# Design review: a nanobody against a stress-response A/B barrel protein

The target is the stress-response A/B barrel domain-containing protein from Bacillota.

Target sequence: MVKHVVCMKFKDRGEAPKIAQMLRSLVGKVPTLLSMEVGLDYMQSQRSYDLVLIATYASREALDAYSVHPEHKKVQEYIHGVREAVVAVDYEY

Starting nanobody, numbered sequentially along the chain: QVQLVESGGGLVQAGGSLRLSCAVSGRTSNILLVGWFRQAPGKEREFVATINWAEGITLYADSVKGRFTISRDTAKNMVFLQMNSLKIEDTALYYCAVLELSDRVSFNDPRYYDYWGQGTQVTVSS

The two are predicted to dock like this:
Amino acid sequence: MVKHVVCMKFKDRGEAPKIAQMLRSLVGKVPTLLSMEVGLDYMQSQRSYDLVLIATYASREALDAYSVHPEHKKVQEYIHGVREAVVAVDYEY
Amino acid sequence: QVQLVESGGGLVQAGGSLRLSCAVSGRTSNILLVGWFRQAPGKEREFVATINWAEGITLYADSVKGRFTISRDTAKNMVFLQMNSLKIEDTALYYCAVLELSDRVSFNDPRYYDYWGQGTQVTVSS
Repeated sequence: MVKHVVCMKFKDRGEAPKIAQMLRSLVGKVPTLLSMEVGLDYMQSQRSYDLVLIATYASREALDAYSVHPEHKKVQEYIHGVREAVVAVDYEY
Repeated sequence: QVQLVESGGGLVQAGGSLRLSCAVSGRTSNILLVGWFRQAPGKEREFVATINWAEGITLYADSVKGRFTISRDTAKNMVFLQMNSLKIEDTALYYCAVLELSDRVSFNDPRYYDYWGQGTQVTVSS
């Protein structure tokens, strides 16, 4: 099993609710995306990002297939236009 | 609240076809997925197919790919499962289920689905 954890900061954090829905809606469109959790940050401190996603895949190969999937690319393309910063951790469990 | 009523189950010979229907009523504005699950006696409920309510994109369990087709009629709030080339191992109680958009979602894990019908029996004989 693989867990994909991504934190994003947007040029305008008002985008975060829309992006959260776009990310959650990938479930059932991308066959290798087993689950998605998306949270919106409430703390808004100096070190805070705006949004976290936590996604699960059966394997590293499943994550790779997700990364190139057309439905994911549509969401990623929108996010690239509004994202200021991103950090990620991927791990097996 | 969402209410789900399955119909179209019955007895069918192996190799035959059957079409299941799911009537979806109540609040439909937050539906992400409508899915079919099945449960054979003594087994756990297993994923069969799902359809994205807004866009119609479909996913299938490997065991039914090429034989089953999920579809929807959003104007009538209906979801269908066309089952072709039926096998004895397809015998089960078939459930329609709704997954609403929420912070955490999964397409093939029945624990994530919020509303369920009572099920319709499909029995495949040789």

Every structure and outcome described here was computed by a structure prediction model, and none has been tested at the bench.

## 1. T50E and R104E

This mutant carried T50E in CDR2 and R104E in CDR3, and it was predicted to bind far worse than the starting design. In the start, the binder's Thr50 had no steady contact with the target, while its Arg104 lay against the target's Glu37. With both edits in place, the model gave no reliable placement for either new side chain. A plausible reason is charge: R104E replaced a positive group beside Glu37 with a negative one, setting like against like. The edits were made together, so the share due to T50E is unknown. The starting design remained the running best.

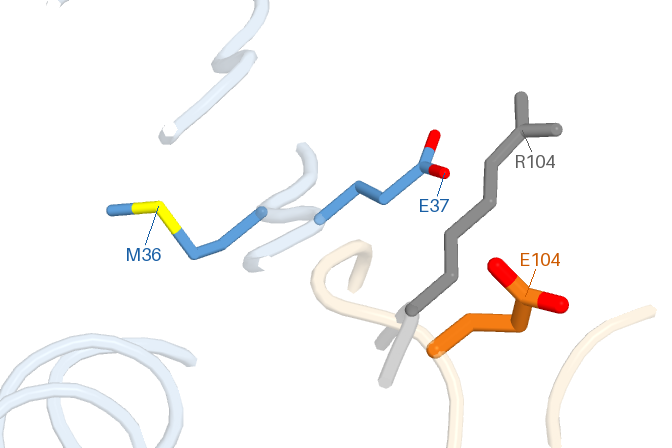
Close-up of R104E laid onto the earlier design's pose, with the old side chain in gray, the new one in orange and the target's Met36 and Glu37 in blue. Dashes in these pictures mark polar contacts in a single prediction; a bond that most other predictions lack is treated as absent in the text.

## 2. F107L

The single edit F107L, in CDR3, was predicted to weaken binding by a large margin. Phe107 of the binder had been in contact with the target's Val27, Gly28, Pro31 and Leu34, a largely nonpolar patch. Leu107 kept only Leu34, although the backbone at this position gained a hydrogen bond with the backbone of that same residue. The likely cause is size: leucine is smaller than phenylalanine and has no aromatic ring, so it covered less of the patch. The edit was dropped.

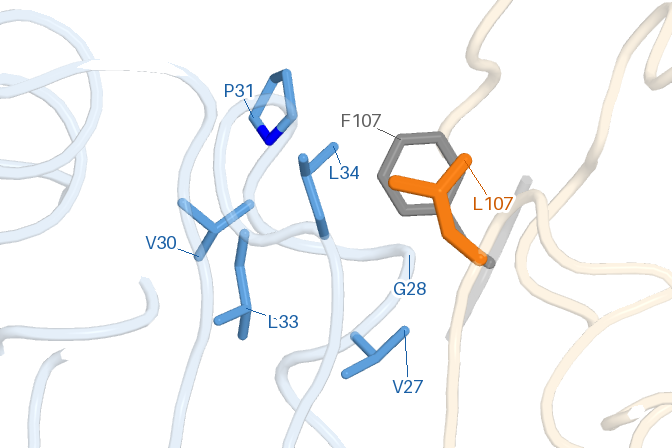
Close-up of F107L with the target's Val27, Gly28, Val30, Pro31, Leu33 and Leu34.

## 3. I57V and L59F

Two CDR2 edits, I57V and L59F, were tried together, and the modelled interface deteriorated severely. Before the change, the binder's Ile57 touched the target's Lys29 and Glu71, and its Leu59 sat against Gly28 and Pro31. Afterwards neither Val57 nor Phe59 had a dependable position. One edit trimmed a side chain and the other enlarged one, so a poorer fit in size is a fair inference, but this mutant cannot say which change mattered. The starting design still stood.

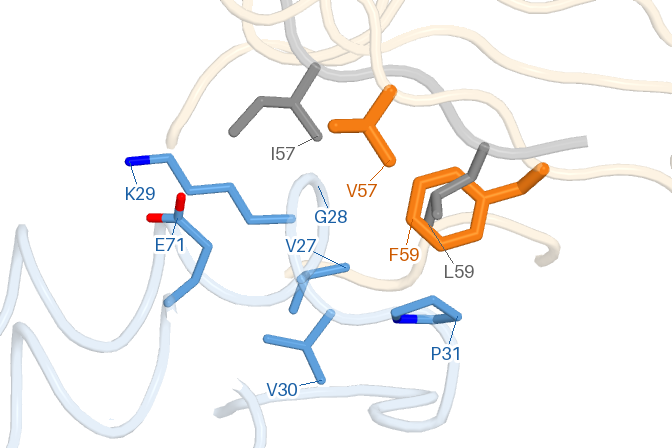
Close-up of L59F and I57V with the target's Val27, Gly28, Lys29, Val30, Pro31 and Glu71.

## 4. D103S and F107Y

This mutant paired D103S with F107Y, both in CDR3, and was predicted to bind better than the starting design. Asp103 had formed a salt bridge with the target's Arg24. Ser103 gave that up but kept the backbone-to-backbone hydrogen bond with Val38. Tyr107 stayed against Val27, Gly28 and Pro31, lost Leu34, and gained a hydrogen bond from its side chain to the backbone of Pro31. Tyrosine probably suited the site because it is aromatic like phenylalanine yet can also form a polar contact. How the gain divided between the two edits was not resolved. Both were carried forward in the new running best.

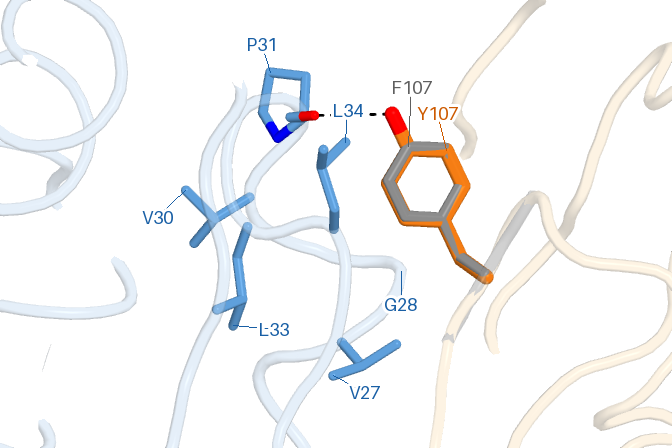
Close-up of F107Y with the target's Val27, Gly28, Val30, Pro31, Leu33 and Leu34.

## 5. V105W

V105W, a lone CDR3 edit, was predicted to diminish binding greatly. Val105 had rested against the target's Arg24 and Val27, with a backbone-to-backbone hydrogen bond to Met36. Trp105 kept that bond, touched Val27, Leu33, Ser35 and Met36, and added a side-chain hydrogen bond to the backbone of Arg24. Elsewhere, however, the binder's Leu32 moved from Ser25 to Val27, Leu33 lost Gly28, and Glu55 lost its salt bridge with Lys29 while still touching it. Tryptophan's bulk may have disturbed these neighbors, which would explain how a mutant with more local contacts fared so poorly. The running best was unchanged.

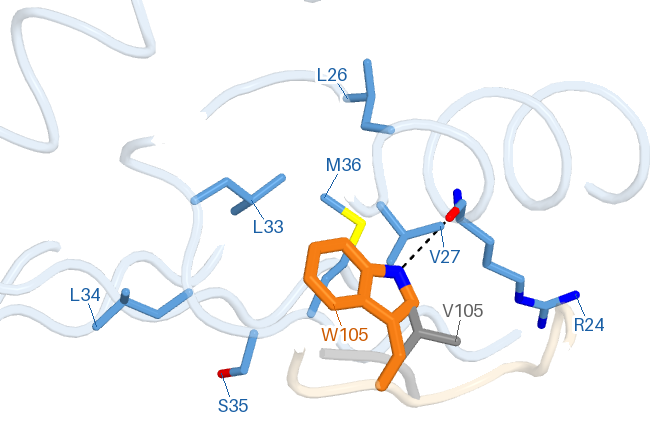
Close-up of V105W with the target's Arg24, Leu26, Val27, Leu33, Leu34, Ser35 and Met36.

## 6. L32A and S103H

With L32A in CDR1 and S103H in CDR3, the mutant was predicted to bind worse than the running best. Leu32 had touched the target's Ser25, and Ala32 reached nothing steadily. His103 retained the backbone bond to Val38 and added contact with Glu37. Nearby, the binder's Leu101 exchanged its contact with Gln21 for one with Ser25. Alanine's small size offers a simple reason for the lost CDR1 contact, but the two edits were not separated, so the setback cannot be assigned to either. Neither was kept.

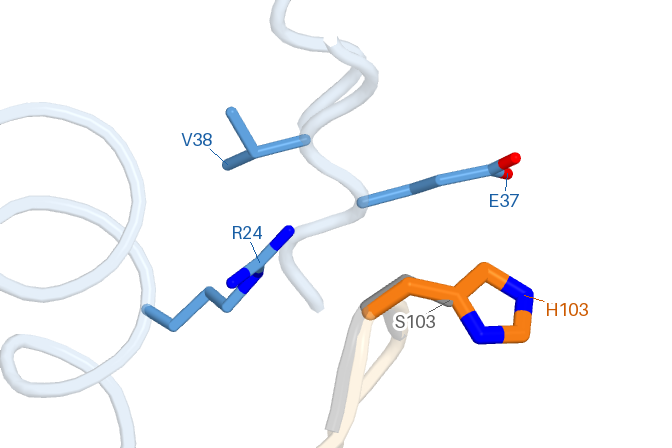
Close-up of S103H with the target's Arg24, Glu37 and Val38.

## 7. I57F and S106D

I57F in CDR2 was combined with S106D in CDR3, and the prediction was for much weaker binding. Ile57 had lain against the target's Lys29 and Glu71. Ser106 had touched Ser35 and used its side chain to hydrogen-bond to the backbone of Leu34. In the mutant, neither replacement was placed with confidence. Aspartate brought a negative charge to a spot where a small neutral side chain had fitted, which may have hurt, but the pair alone could not show whether it or the larger Phe57 was to blame. The running best stayed in place.

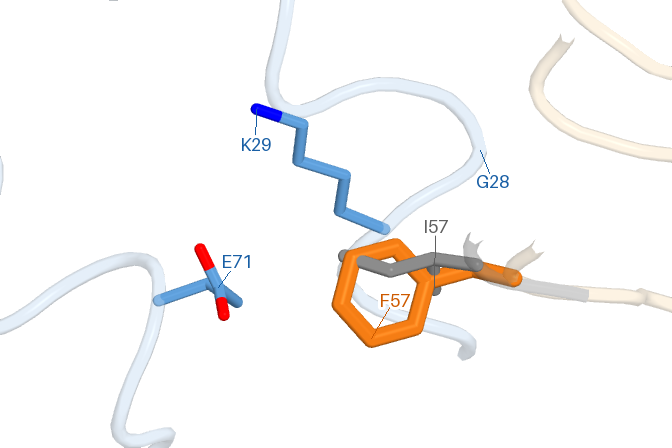
Close-up of I57F with the target's Gly28, Lys29 and Glu71.

## 8. I57F and R104K

I57F appeared again, this time beside R104K in CDR3, and predicted binding was essentially unchanged. Phe57 touched the target's Lys29 and Glu71 just as Ile57 had, and Lys104 remained against Glu37 as Arg104 had. The second swap preserved the positive charge facing Glu37, which probably helps explain why it was tolerated. This result also shifted suspicion in the previous mutant toward S106D, though without proving it, since the partner edits differed. With no gain to justify a change, the running best was retained.

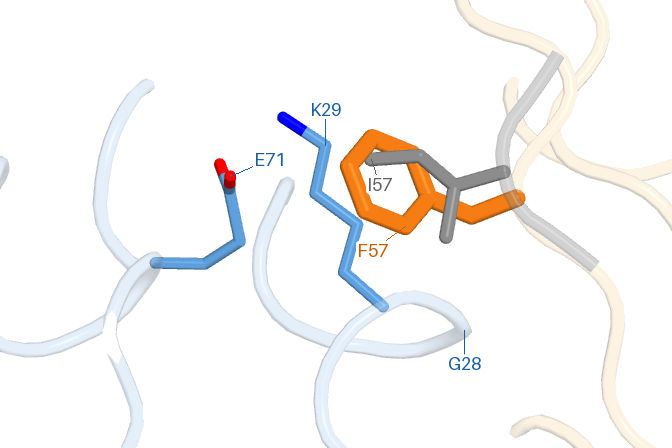
Close-up of I57F, from the mutant that also carried R104K, with the target's Gly28, Lys29 and Glu71.

## 9. R104Y and Y107N

Two CDR3 edits, R104Y and Y107N, gave a mutant predicted to bind far more weakly. Arg104 had faced the target's Glu37, while Tyr107 had covered Val27, Gly28 and Pro31 and hydrogen-bonded through its side chain to the backbone of Pro31. Neither Tyr104 nor Asn107 could be positioned reliably. The mutant lost a positive charge at one position and an aromatic ring at the other, and either loss could plausibly have contributed. Their separate effects remained unknown, and the running best did not change.

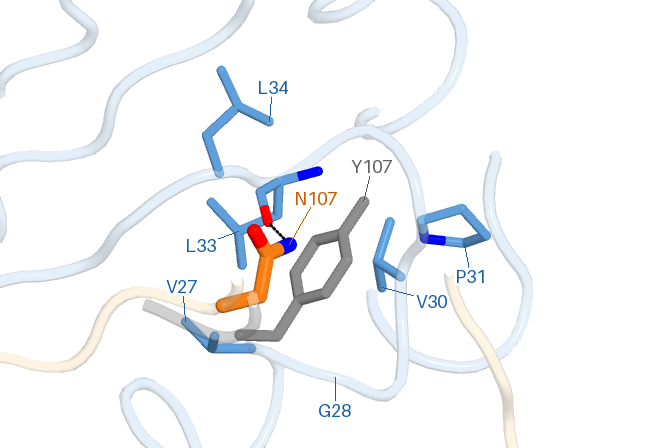
Close-up of Y107N with the target's Val27, Gly28, Val30, Pro31, Leu33 and Leu34.

## 10. L59Y

L59Y, made alone in CDR2, was predicted to bind far worse. Leu59 had sat against the target's Gly28 and Pro31, and the model found no trustworthy placement for Tyr59. Because nothing else changed, the loss belongs to this edit. The most likely reason is that the larger aromatic side chain did not fit where leucine had. The earlier L59F mutant, though paired with another edit, fits the same reading. Leu59 was kept.

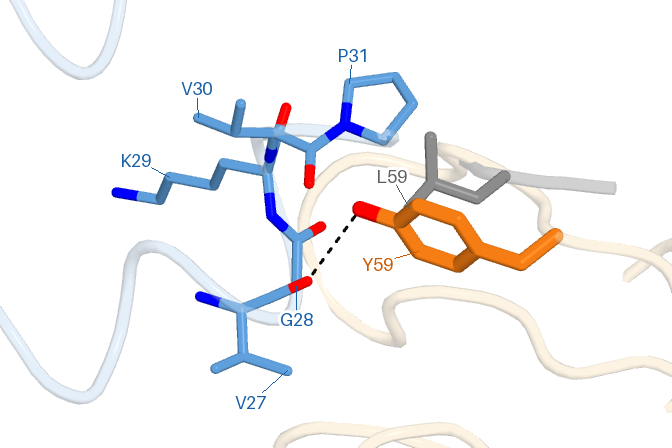
Close-up of L59Y with the target's Val27, Gly28, Lys29, Val30 and Pro31.

## 11. L59S and V105L

L59S in CDR2 and V105L in CDR3 together left the predicted binding about level with the running best. Ser59 lost contact with the target's Pro31 but formed a side-chain hydrogen bond to the backbone of Gly28. Leu105 reproduced Val105's contacts with Arg24 and Val27 and its backbone bond to Met36. The binder's Tyr107 lost its contact with Val27. At position 59, the new polar contact may have made up for the lost nonpolar one. Neither edit was adopted.

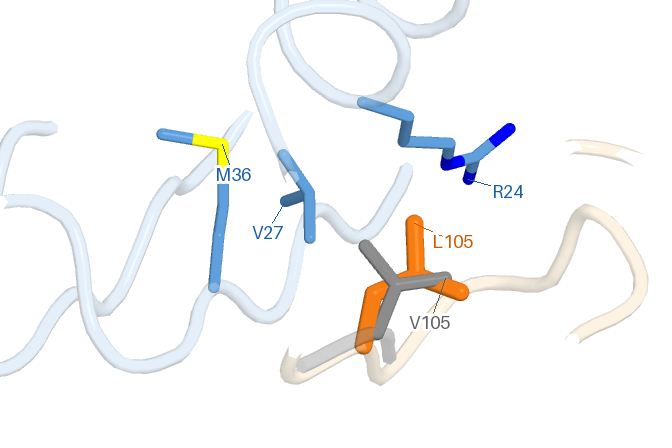
Close-up of V105L with the target's Arg24, Val27 and Met36.

## 12. L33D and Y107F

L33D in CDR1 was paired with Y107F in CDR3, and the modelled interface deteriorated sharply. Leu33 had touched the target's Val27 and Gly28, and Tyr107 had covered Val27, Gly28 and Pro31 with a side-chain hydrogen bond to the backbone of Pro31. Both new side chains lacked a confident position. Asp33 put a charge against the nonpolar Val27, a likely source of trouble. Phe107 had been modelled well in the starting design, which makes it the less obvious suspect, but the pair was never split. The running best held.

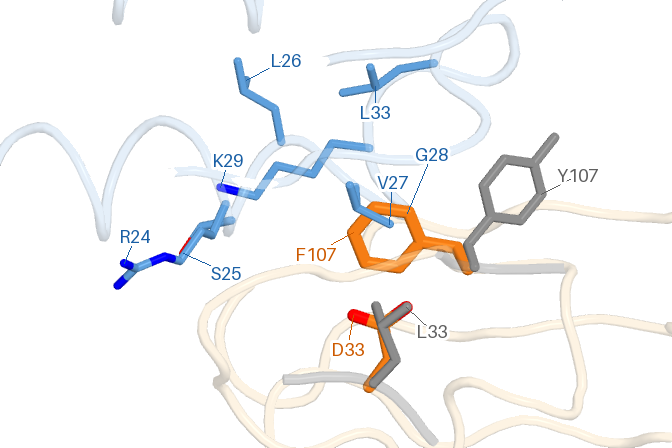
Close-up of Y107F and L33D laid onto the earlier design's pose, with the target's Arg24, Ser25, Leu26, Val27, Gly28, Lys29 and Leu33.

## 13. R104K and V105T

The neighboring CDR3 edits R104K and V105T were predicted to boost binding. Lys104 stayed against the target's Glu37, again keeping a positive charge there. Thr105 preserved the backbone bond to Met36 but no longer touched Arg24 or Val27. Two further contacts disappeared: the hydrogen bond from the backbone of the binder's Ser102 to Arg24, and Tyr107's contact with Val27. The mutant therefore improved while showing fewer contacts, and the contacts do not explain why. R104K had made no clear difference beside I57F, but that does not settle the credit here. Both edits entered the new running best.

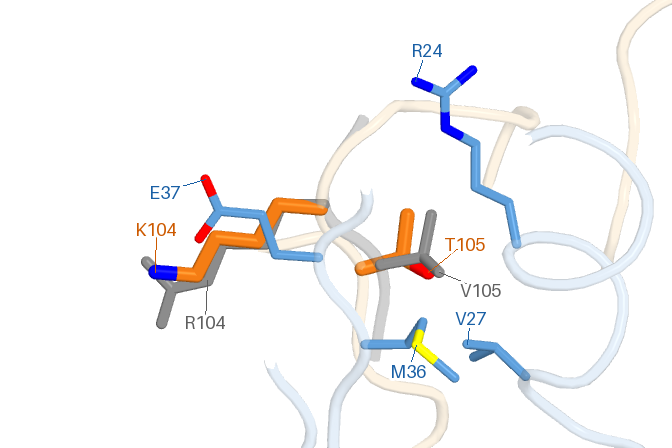
Close-up of V105T and R104K with the target's Arg24, Val27, Met36 and Glu37.

## 14. N108P

A single CDR3 edit, N108P, was predicted to make the nanobody bind more tightly. Asn108 had made only marginal contact with the target's Leu34, and Pro108 did the same, so the contacts offer no explanation. Proline does restrict its own backbone, and a steadier loop is one possible reason, though nothing in the contacts confirms it. Since the edit was made alone, the improvement is its own. N108P joined the running best.

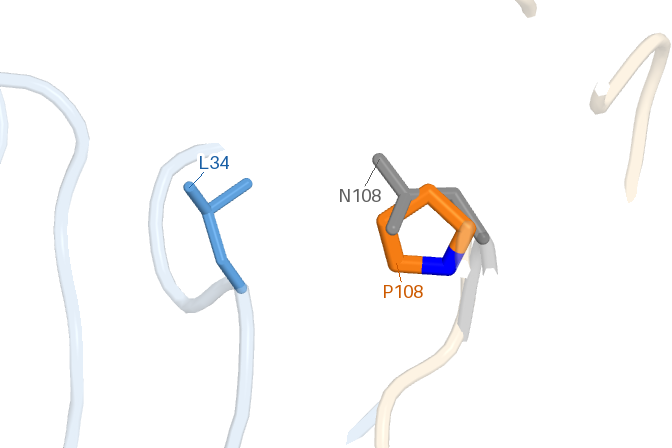
Close-up of N108P with the target's Leu34.

## 15. N52Q and S103V

N52Q in CDR2 and S103V in CDR3 produced no meaningful change in predicted binding. Asn52 had scarcely met the target's Lys29. Gln52 touched it more fully and hydrogen-bonded through its side chain to the backbones of Ser25 and Val27. Val103 kept the backbone bond to Val38 that Ser103 had made. Glutamine's longer side chain probably accounts for the extra reach, yet those contacts brought no overall gain. The running best was left as it was.

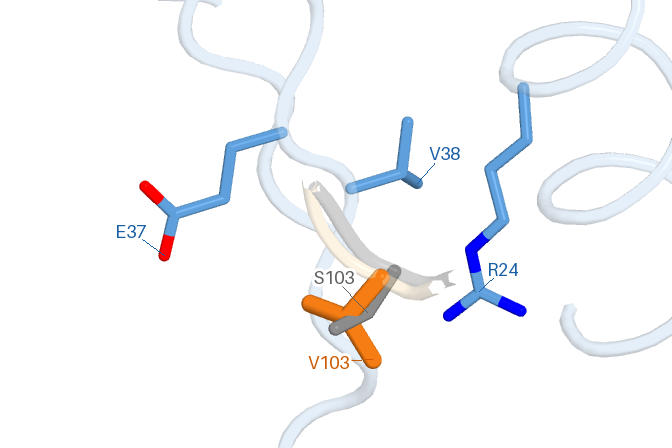
Close-up of S103V with the target's Arg24, Glu37 and Val38.

## 16. K104F

K104F, on its own in CDR3, was predicted to bind worse. Lys104 had rested against the target's Glu37. Phe104 touched both Glu37 and Ser35, and the binder's Thr105 and Tyr107 each gained contact with Val27. Those additions did not compensate, perhaps because phenylalanine removed the positive charge facing Glu37. Lys104 was retained.

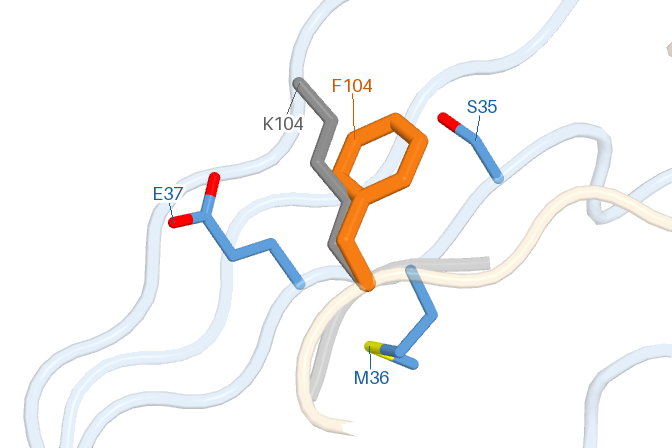
Close-up of K104F with the target's Ser35, Met36 and Glu37.

## 17. L33W and P108G

L33W in CDR1 and P108G in CDR3 were introduced together, and binding was predicted to be far weaker. Leu33 had been in contact with the target's Val27 and Gly28, while Pro108 had only grazed Leu34. The model placed neither Trp33 nor Gly108 with confidence. Tryptophan may simply have been too large for leucine's place, but the loss of proline could have contributed too. Both edits were set aside.

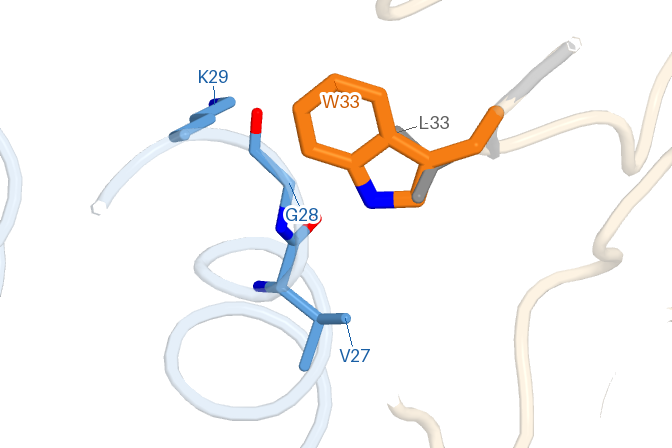
Close-up of L33W laid onto the earlier design's pose, with the target's Val27, Gly28 and Lys29.

## 18. K104L and P108A

The last mutant combined K104L and P108A in CDR3, and it was predicted to bind far worse than the running best. Leu104 still touched the target's Glu37, as Lys104 had, while Ala108 lost the faint contact that Pro108 had made with Leu34. Leucine carries no charge to match Glu37, a probable weakness, but the pairing leaves the effect of P108A open. The running best therefore stood as the final design, carrying D103S, R104K, V105T, F107Y and N108P. It was predicted to bind far better than the start.

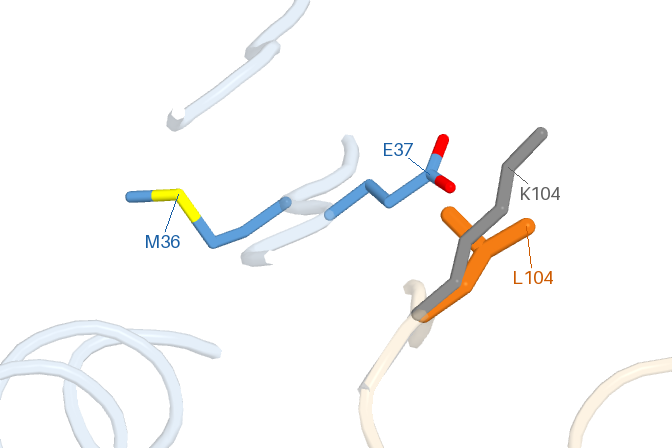
Close-up of K104L with the target's Met36 and Glu37.

Final design: QVQLVESGGGLVQAGGSLRLSCAVSGRTSNILLVGWFRQAPGKEREFVATINWAEGITLYADSVKGRFTISRDTAKNMVFLQMNSLKIEDTALYYCAVLELSSKTSYPDPRYYDYWGQGTQVTVSS

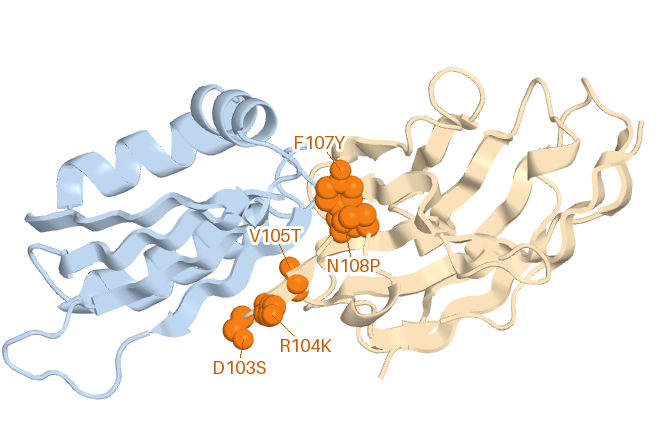
The whole final complex, with the target in pale blue, the binder in pale orange and the side chains that differ from the start shown as orange spheres.

## What this target wants from a binder

The predictions favor a CDR3 that runs along the target's Leu34 to Val38 strand, supported by CDR1 and CDR2 around Val27 to Pro31. At binder position 107 they favor an aromatic side chain. Tyrosine served in the final design and phenylalanine in the start, whereas leucine alone was costly and asparagine failed in a pair.

Position 104 favored a positive charge facing Glu37. Arginine and lysine both worked, phenylalanine alone was worse, and glutamate, tyrosine and leucine all appeared in losing pairs. Position 105 accepted valine, leucine or threonine, but not tryptophan. At 103 the steady feature was the backbone bond to Val38, and serine or valine served there. Ser106 is best kept, with some doubt, since aspartate was tried only in a pair. Proline at 108 helped by itself, for reasons the contacts do not show.

In CDR2, position 59 favored leucine. Serine was tolerated in a pair, while tyrosine alone was strongly unfavorable and phenylalanine did badly in company. Position 57 accepted isoleucine or phenylalanine. In CDR1, the predictions favor leucine at 33, where aspartate and tryptophan both appeared in failed pairs, and leucine at 32, with less certainty. The contacts of Leu101 with Gln21 and Arg24, and the salt bridge between Glu55 and Lys29, remain in the final model, but neither residue was varied.

The broader lesson is that counting contacts is not enough: V105W and K104F gained some and lost ground, while R104K with V105T shed several and improved. The predictions favor matching charge at Glu37, keeping an aromatic ring near Pro31, and avoiding bulky replacements at 59 and 105.